# Nanobody variants against bacterial holo-[acyl-carrier-protein] synthase

The starting design is a 120-residue nanobody that sits against a largely helical face of bacterial holo-[acyl-carrier-protein] synthase. All structures and effects on binding are computed, not measured. Residues are numbered sequentially along each chain, not by an antibody scheme.

Target: MIYGIGADIVNIGRIKTALTRHGDLFAQRILALGEWEEYQILARRNSQQRAAFLARRFAAKEATVKAFGTGFRDGIKLTSIAVIHDQRGRPNLHFSAEAREYCQTQGITKSFLSLADEKDYAVAFVTLLHQT

Starting nanobody: EVQLAESGGGLVEPGGSLRLSCAASGRDFDDYIMGWGRQAPGKQRELVATISSDGGTYYVDSVKGRFTISRDNAKNTVYLQMNSLKPEDTAVYYCNALVFKRGKGFSESWGQGTQVTVSS

In silico complex, binder last:
């Protein structure tokens, strides 16, 4: 049974501007620890690739928040919603801390994530399933 | 539409201390990621300390161990305790709020700034 659906579109240029102004502290406010380590491996001379990476991750987390719905999740950090990849390179969501607890209380048992990006935008789609 | 008001700047001798305060307007202060930036003459503004809504803190290396960011959610206030001040810490210090608007992206606000001068 579908619990919720979320979609988000992120302007990569806006992310690039924030990265230019604030450096890596901006990225650290968004990325989970494993995602931060992955980000640090990226070639730092290519600011477009770094911005696109962060835009995809931000879009995924925003889409996830939308799929959770309008409840009071004011304390959910973006870092509690991580994007991980399996051995086939497929993106998946991993929930920790407050996001995991919310899934448990709401009966959310599965999540699906699709990501895409183009020159100017990153797009994410999230579907959450629950037990009936 | 968050508004930020800094205070606590001034003139201090090297090795001295100052405590900056920033009052934030608006509801849902607990959702804000708060920070302090500074801009020295002829340099770009840099964010030097942040504190997340769950209390996590981050510092740039140049201030780590000397500066401490904290927040009082009951008073909608964020603080920067600056110890062991050096002449290179001389700058206008700005309060920063980053608001992640639960599926509506993020927005960032800066205060008007407060001057900190470290000089003999």
């Amino acid at each position: 049974m579908i619990y919720g659906i979320g979609a988000d579109i992120v302007n990569i240029g806006r992310i690039k501007t924030a990265l230019t102004r604030h450096g890596d502290l901006f990225a650290q406010r968004i990325l989970a620890l494993g995602e931060w380590e992955e980000y640090q491996i990226l070639a730092r001379r290519n600011s477009q690739q770094r911005a696109a990476f962060l835009a995809r991750r931000f879009a995924a987390k925003e889409a996830t928040v939308k799929a959770f719905g309008t409840g009071f999740r004011d304390g959910i950090k973006l870092t509690s919603i991580a994007v991980i990849h399996d051995q086939r390179g497929r993106p998946n969501l991993h929930f920790s801390a407050e996001a995991r607890e919310y899934c448990q209380t709401q009966g959310i048992t599965k999540s699906f994530l699709s990501l895409a990006d183009e020159k100017d935008y990153a797009v994410a789609f999230v579907t959450l399933l629950h037990q009936t | 539409e968050v508004q930020l008001a800094e205070s606590g700047g001034g003139l201090v001798e090297p090795g001295g201390s100052l405590r900056l305060s920033c009052a934030a307007s608006g509801r849902d202060f607990d959702d804000y990621i708060m920070g302090w930036g500074r801009q020295a003459p002829g340099k770009q503004r840099e964010l030097v300390a942040t504190i997340s809504s769950d209390g996590g803190t981050y510092y740039v290396d140049s201030v780590k161990g000397r500066f401490t960011i904290s927040r009082d959610n009951a008073k909608n206030t964020v603080y920067l305790q600056m110890n062991s001040l050096k002449p290179e810490d001389t700058a206008v210090y700005y309060c920063n709020a980053l608001v992640f608007k639960r599926g509506k992206g993020f927005s960032e606000s800066w205060g008007q700034g407060t001057q900190v001068t470290v000089s003999s």

CDR3 makes most of the initial contacts. Its Leu98, Phe100 and Phe106 cover a patch that includes the target's Ile15, Phe26, Ile30 and Phe58. Its backbone from Gly103 to Gly105 hydrogen-bonds to target Glu62, and its Glu108 forms a salt bridge with target Arg21. Elsewhere, binder Ile33 rests on target Arg29, and binder Asp54 pairs with target Lys77.

## 1. Ser52Thr

The prediction for Ser52Thr is that binding goes up. Ser52, in CDR2, has no steady target contact, whereas threonine packs against target Leu25, plausibly helped by its extra methyl group. Although binder Phe100 loses contact with target Leu78, this variant becomes the current lead.

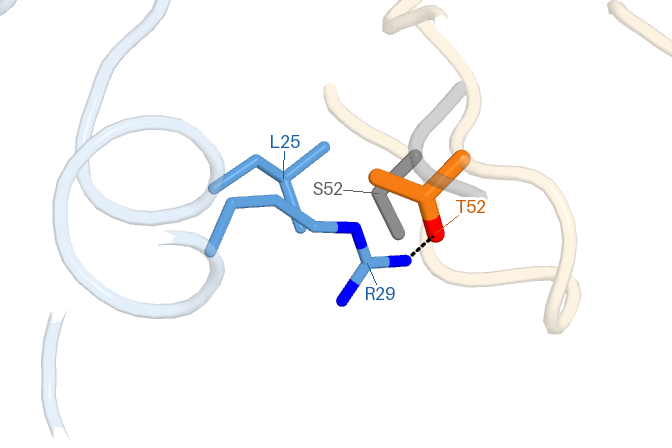
Ser52Thr near target Leu25 and Arg29, with the old side chain (gray) overlaid on the new pose, the new one in orange and target residues in blue. In every panel, a dashed line is a polar contact in that particular model; a bond that most other predictions lack is treated as absent in the text.

## 2. Thr52Ser + Tyr58Lys

Relative to the current lead, Thr52Ser + Tyr58Lys makes the predicted interaction stronger. The restored serine now packs on target Leu25, so that contact does not require threonine. In CDR2, Tyr58 only grazes Leu25, and lysine brushes target His22, Gly23 and Leu25. Binder Phe100 regains target Leu78, while binder Arg102 comes close to the like-charged target Arg29.

The variant becomes the lead. It differs from the start only by Tyr58Lys, which therefore accounts for the net gain, though such light contacts do not explain why.

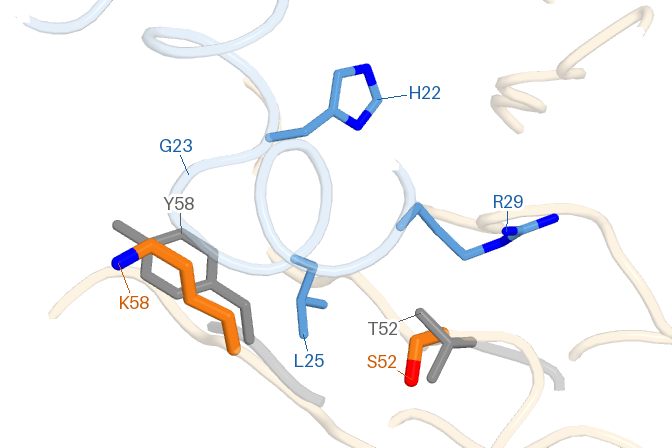
Thr52Ser + Tyr58Lys with target His22, Gly23, Leu25 and Arg29.

## 3. Gly103Arg

The modelled outcome of Gly103Arg is a loss of binding. The arginine hydrogen-bonds to the backbone of target Gly69 and lies against Thr70 and Gly71, and binder Arg102 gains a backbone bond to target Phe72. However, binder residues 103 to 105 all lose their backbone bonds to target Glu62. Glycine probably permits the turn that presents these amides to the carboxylate, and it is retained.

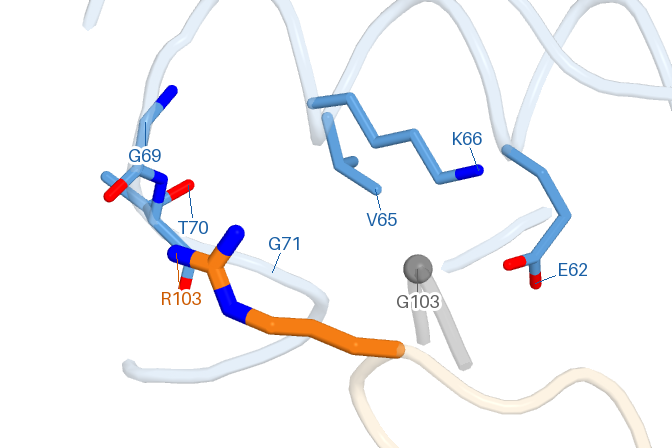
Gly103Arg with target Glu62, Val65, Lys66, Gly69, Thr70 and Gly71.

## 4. Asp28Leu

For Asp28Leu, computed binding rises. Neither residue at this CDR1 position touches the target steadily, so the effect appears indirect. Binder Ile33 gains packing against target His22, Leu25 and Phe26, and binder Arg102 no longer sits close to target Arg29, although binder Ser52 leaves Leu25. A better-seated CDR1 and less charge repulsion may both contribute. The lead now carries Asp28Leu + Tyr58Lys.

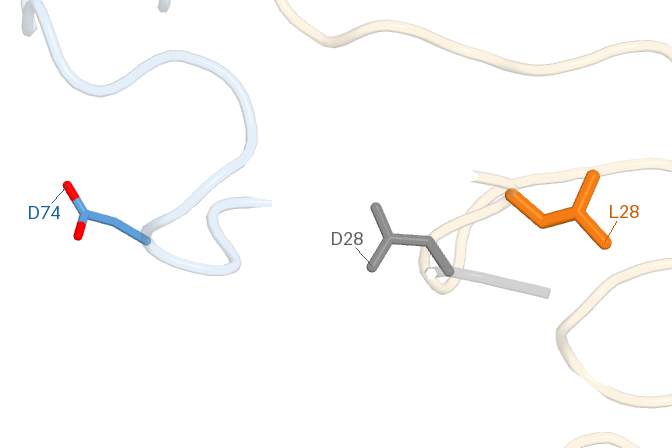
Asp28Leu with target Asp74.

## 5. Phe106Val

Compared with the current lead, Phe106Val is expected to bind far more weakly. The CDR3 phenylalanine packs against target Arg14, Ile15, Ala18, Phe26 and Phe58. Valine preserves the backbone hydrogen bond to Arg14 but packs only on Phe58. It is hydrophobic, yet apparently too small to fill this site, and Phe106 stays.

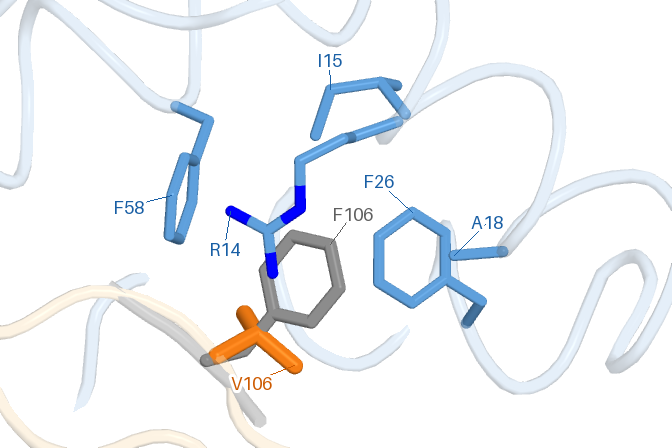
Phe106Val with target Arg14, Ile15, Ala18, Phe26 and Phe58.

## 6. Asn96Val + Lys101Arg

The predicted result of Asn96Val + Lys101Arg is a large loss of binding. In CDR3, Asn96 lightly touches target His22 and Lys101 lightly touches target Phe72; neither replacement makes a steady contact. Binder Arg102 gains a hydrogen bond to the backbone of target Ile76, while binder Lys58 loses the packing on target Leu25 that it has in the lead. These small changes do not explain the size of the loss, which cannot be assigned to either mutation. Both are discarded.

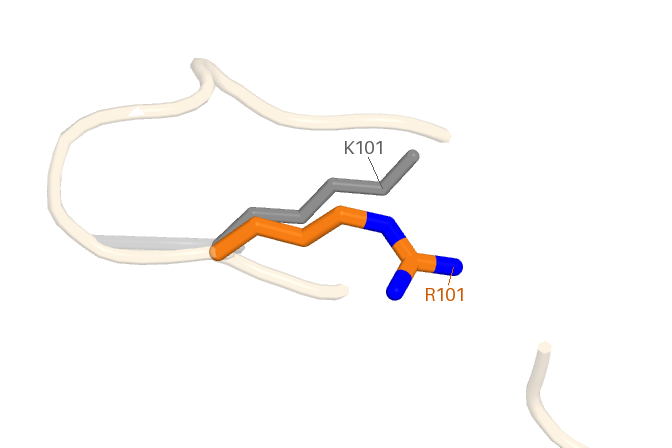
Lys101Arg, with no target residue close enough to be drawn.

## 7. Ile33Ser

With Ile33Ser, modelled binding falls sharply. This CDR1 isoleucine lies across target His22, Leu25, Phe26 and Arg29. Serine replaces that packing with hydrogen bonding to Arg29, the pose shifts, and binder Asp54 loses the salt bridge it makes with Arg29 in the lead. Polar bonds seem a poor substitute for nonpolar bulk here, so Ile33 is kept.

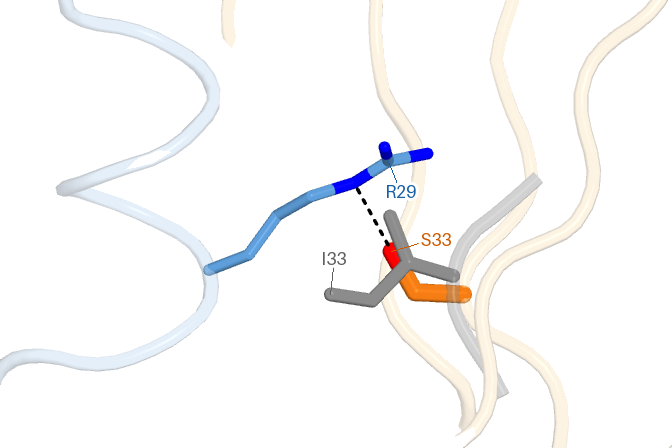
Ile33Ser beside target Arg29, with the old binder overlaid on the new pose.

## 8. Thr57Glu

Relative to the current lead, Thr57Glu makes the predicted interaction neither stronger nor weaker. Both residues only skim target Leu25. This CDR2 position appears peripheral enough to accept a charge, which finds no partner on the target. The lead is unchanged.

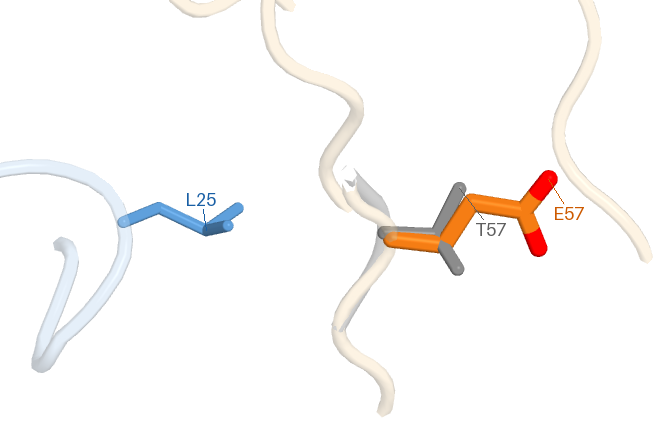
Thr57Glu with target Leu25.

## 9. Thr50Val

The computed outcome of Thr50Val is no real change in binding. Thr50, in CDR2, makes marginal contact with target His22 and Leu25. Valine, similar in shape but nonpolar, packs on Leu25, while binder Lys58 stops doing so. One contact may simply offset the other, and the mutation is not adopted.

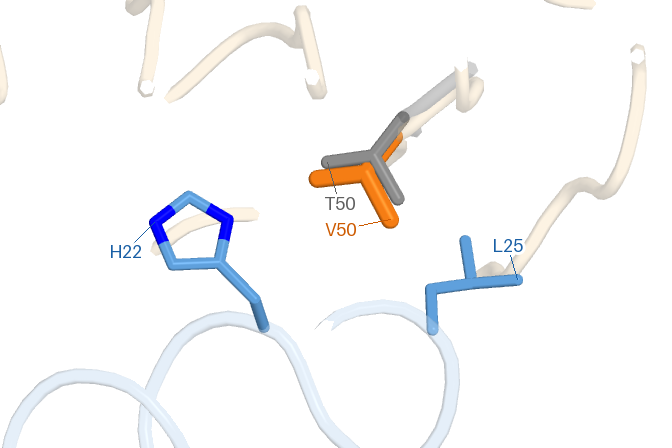
Thr50Val with target His22 and Leu25.

## 10. Arg102Ile

The prediction for Arg102Ile is that binding drops steeply. The CDR3 arginine lies along target Ile76 and Lys77, whereas isoleucine packs on Val65, Phe72 and Leu78. Binder Leu28 also reaches Phe72, and binder Asp31 gains a backbone hydrogen bond to target Arg29. However, binder Ile33 loses target His22 and Phe26, and the salt bridge from binder Asp54 to Arg29 breaks. The new hydrophobic contacts seem to come at the expense of CDR1 and CDR2, and Arg102 stays.

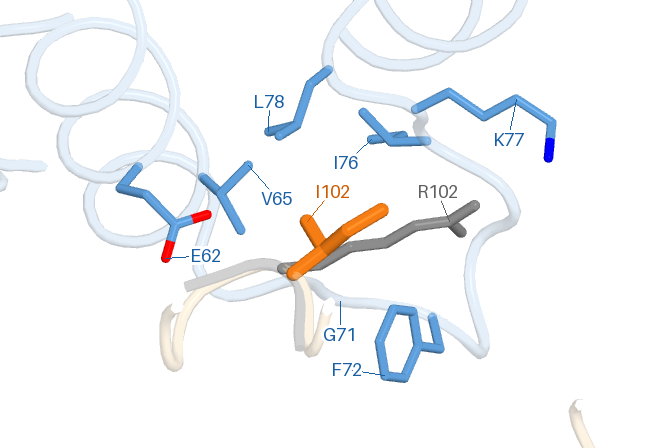
Arg102Ile with target Glu62, Val65, Gly71, Phe72, Ile76, Lys77 and Leu78.

## 11. Gly105Tyr

Against the current lead, Gly105Tyr greatly weakens the predicted interaction. Gly105 belongs to the CDR3 turn whose backbone bonds to target Glu62. The tyrosine variant cannot be placed reliably on the target, so its contacts are unknown. A bulky ring may crowd the site or distort the turn. Glycine is retained.

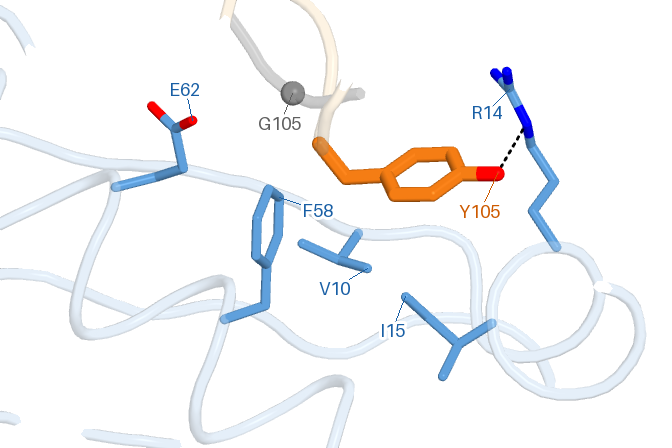
Gly105Tyr with target Val10, Arg14, Ile15, Phe58 and Glu62.

## 12. Leu98Gln

The expected outcome of Leu98Gln is a major loss of binding. In the lead, this CDR3 leucine packs against target His22 and Phe26; with glutamine, the binder's placement is uncertain. A polar amide probably suits these rings less well than a hydrocarbon side chain does, and Leu98 remains.

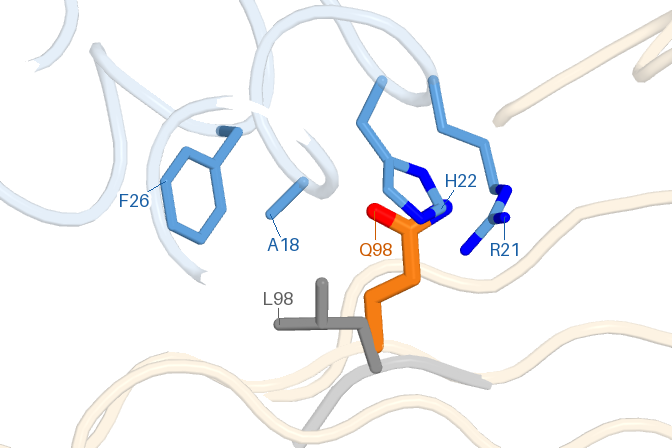
Leu98Gln overlaid on the earlier design's pose, with target Ala18, Arg21, His22 and Phe26.

## 13. Asp30Asn + Asn96Asp

For Asp30Asn + Asn96Asp, computed binding is far lower. Asp30, in CDR1, just reaches target Arg29 and Lys77, while asparagine has no steady contact. Position 96 grazes target His22 as either residue.

Binder Asp31 gains a backbone bond to Arg29, and binder Ser52 regains target Leu25. Lost are the packing of binder Ile33 on His22, that of framework Leu47 on target Arg21, and the salt bridge from binder Asp54 to Arg29. This variant alone cannot separate the mutations, and neither is kept.

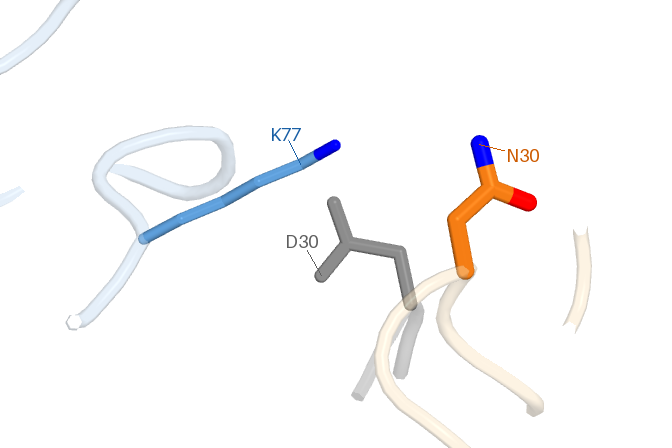
Asp30Asn, from the double mutant, with target Lys77.

## 14. Phe100Gln

Relative to the current lead, Phe100Gln makes the modelled interaction much weaker. The CDR3 ring packs against target Phe26, Arg29, Ile30 and Phe58. Glutamine hydrogen-bonds to the Arg29 backbone and packs on Phe58 and Leu78, but gives up Phe26 and Ile30. The polar bond apparently cannot repay the lost hydrophobic burial, so Phe100 is retained.

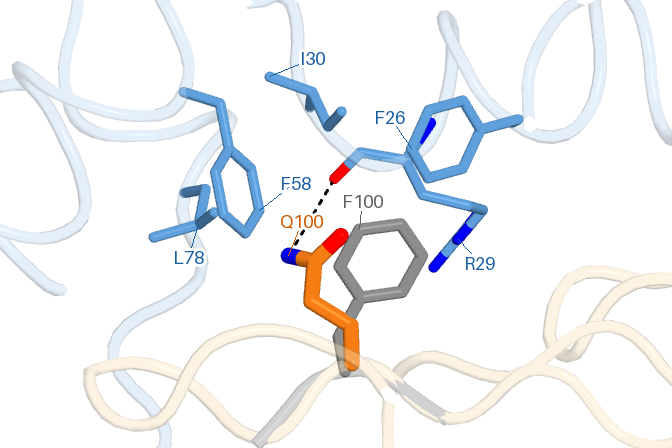
Phe100Gln with target Phe26, Arg29, Ile30, Phe58 and Leu78.

## 15. Asp30Asn

The predicted outcome of Asp30Asn alone is a large loss of binding. Its light contacts with target Arg29 and Lys77 again disappear, binder Ile33 leaves target His22, and binder Lys58 leaves target Leu25. This mutation could thus account for the loss in variant 13, leaving the effect of Asn96Asp unresolved. Since asparagine is nearly the same size, the negative charge near these basic residues is probably what matters. Asp30 stays.

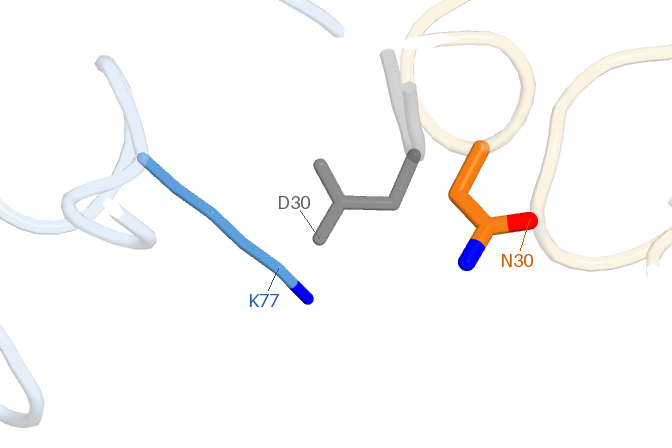
Asp30Asn alone, with target Lys77.

## The best design

The best design overall is variant 4, carrying Asp28Leu + Tyr58Lys. It is predicted to bind far better than the start, with a confidently modelled interface.

Final nanobody: EVQLAESGGGLVEPGGSLRLSCAASGRLFDDYIMGWGRQAPGKQRELVATISSDGGTKYVDSVKGRFTISRDNAKNTVYLQMNSLKPEDTAVYYCNALVFKRGKGFSESWGQGTQVTVSS

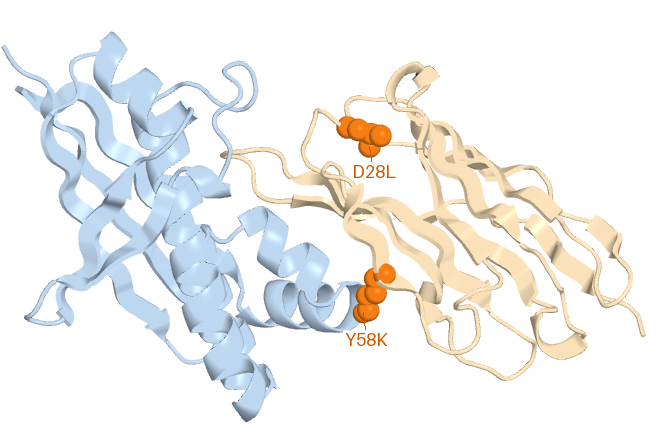
The whole final complex, with the target in pale blue, the binder in pale orange and the side chains that differ from the start as orange spheres.

## What the target wants from a binder

The predictions favor large nonpolar side chains on the helical patch around target Phe26 and Phe58: phenylalanine at binder positions 100 and 106, leucine at 98 and isoleucine at 33. They also favor glycine at binder positions 103 and 105, where the backbone meets target Glu62, and Arg102 along target Ile76 and Lys77.

Acidic residues appear to suit the basic rim. Binder Asp31 and Asp54 pair with target Arg29, and binder Glu108 with target Arg21, though none of these is tested by mutation. Binder Asp30 is favored despite its faint contacts. At the edges, the models prefer binder Leu28 and Lys58 to the starting residues and tolerate Val50 or Glu57.

The predictions argue against shrinking the hydrophobic anchors or making them polar, adding bulk to the glycine turn, neutralizing binder Asp30, and gaining local contacts at the cost of those around target His22, Phe26, Arg29 and Glu62.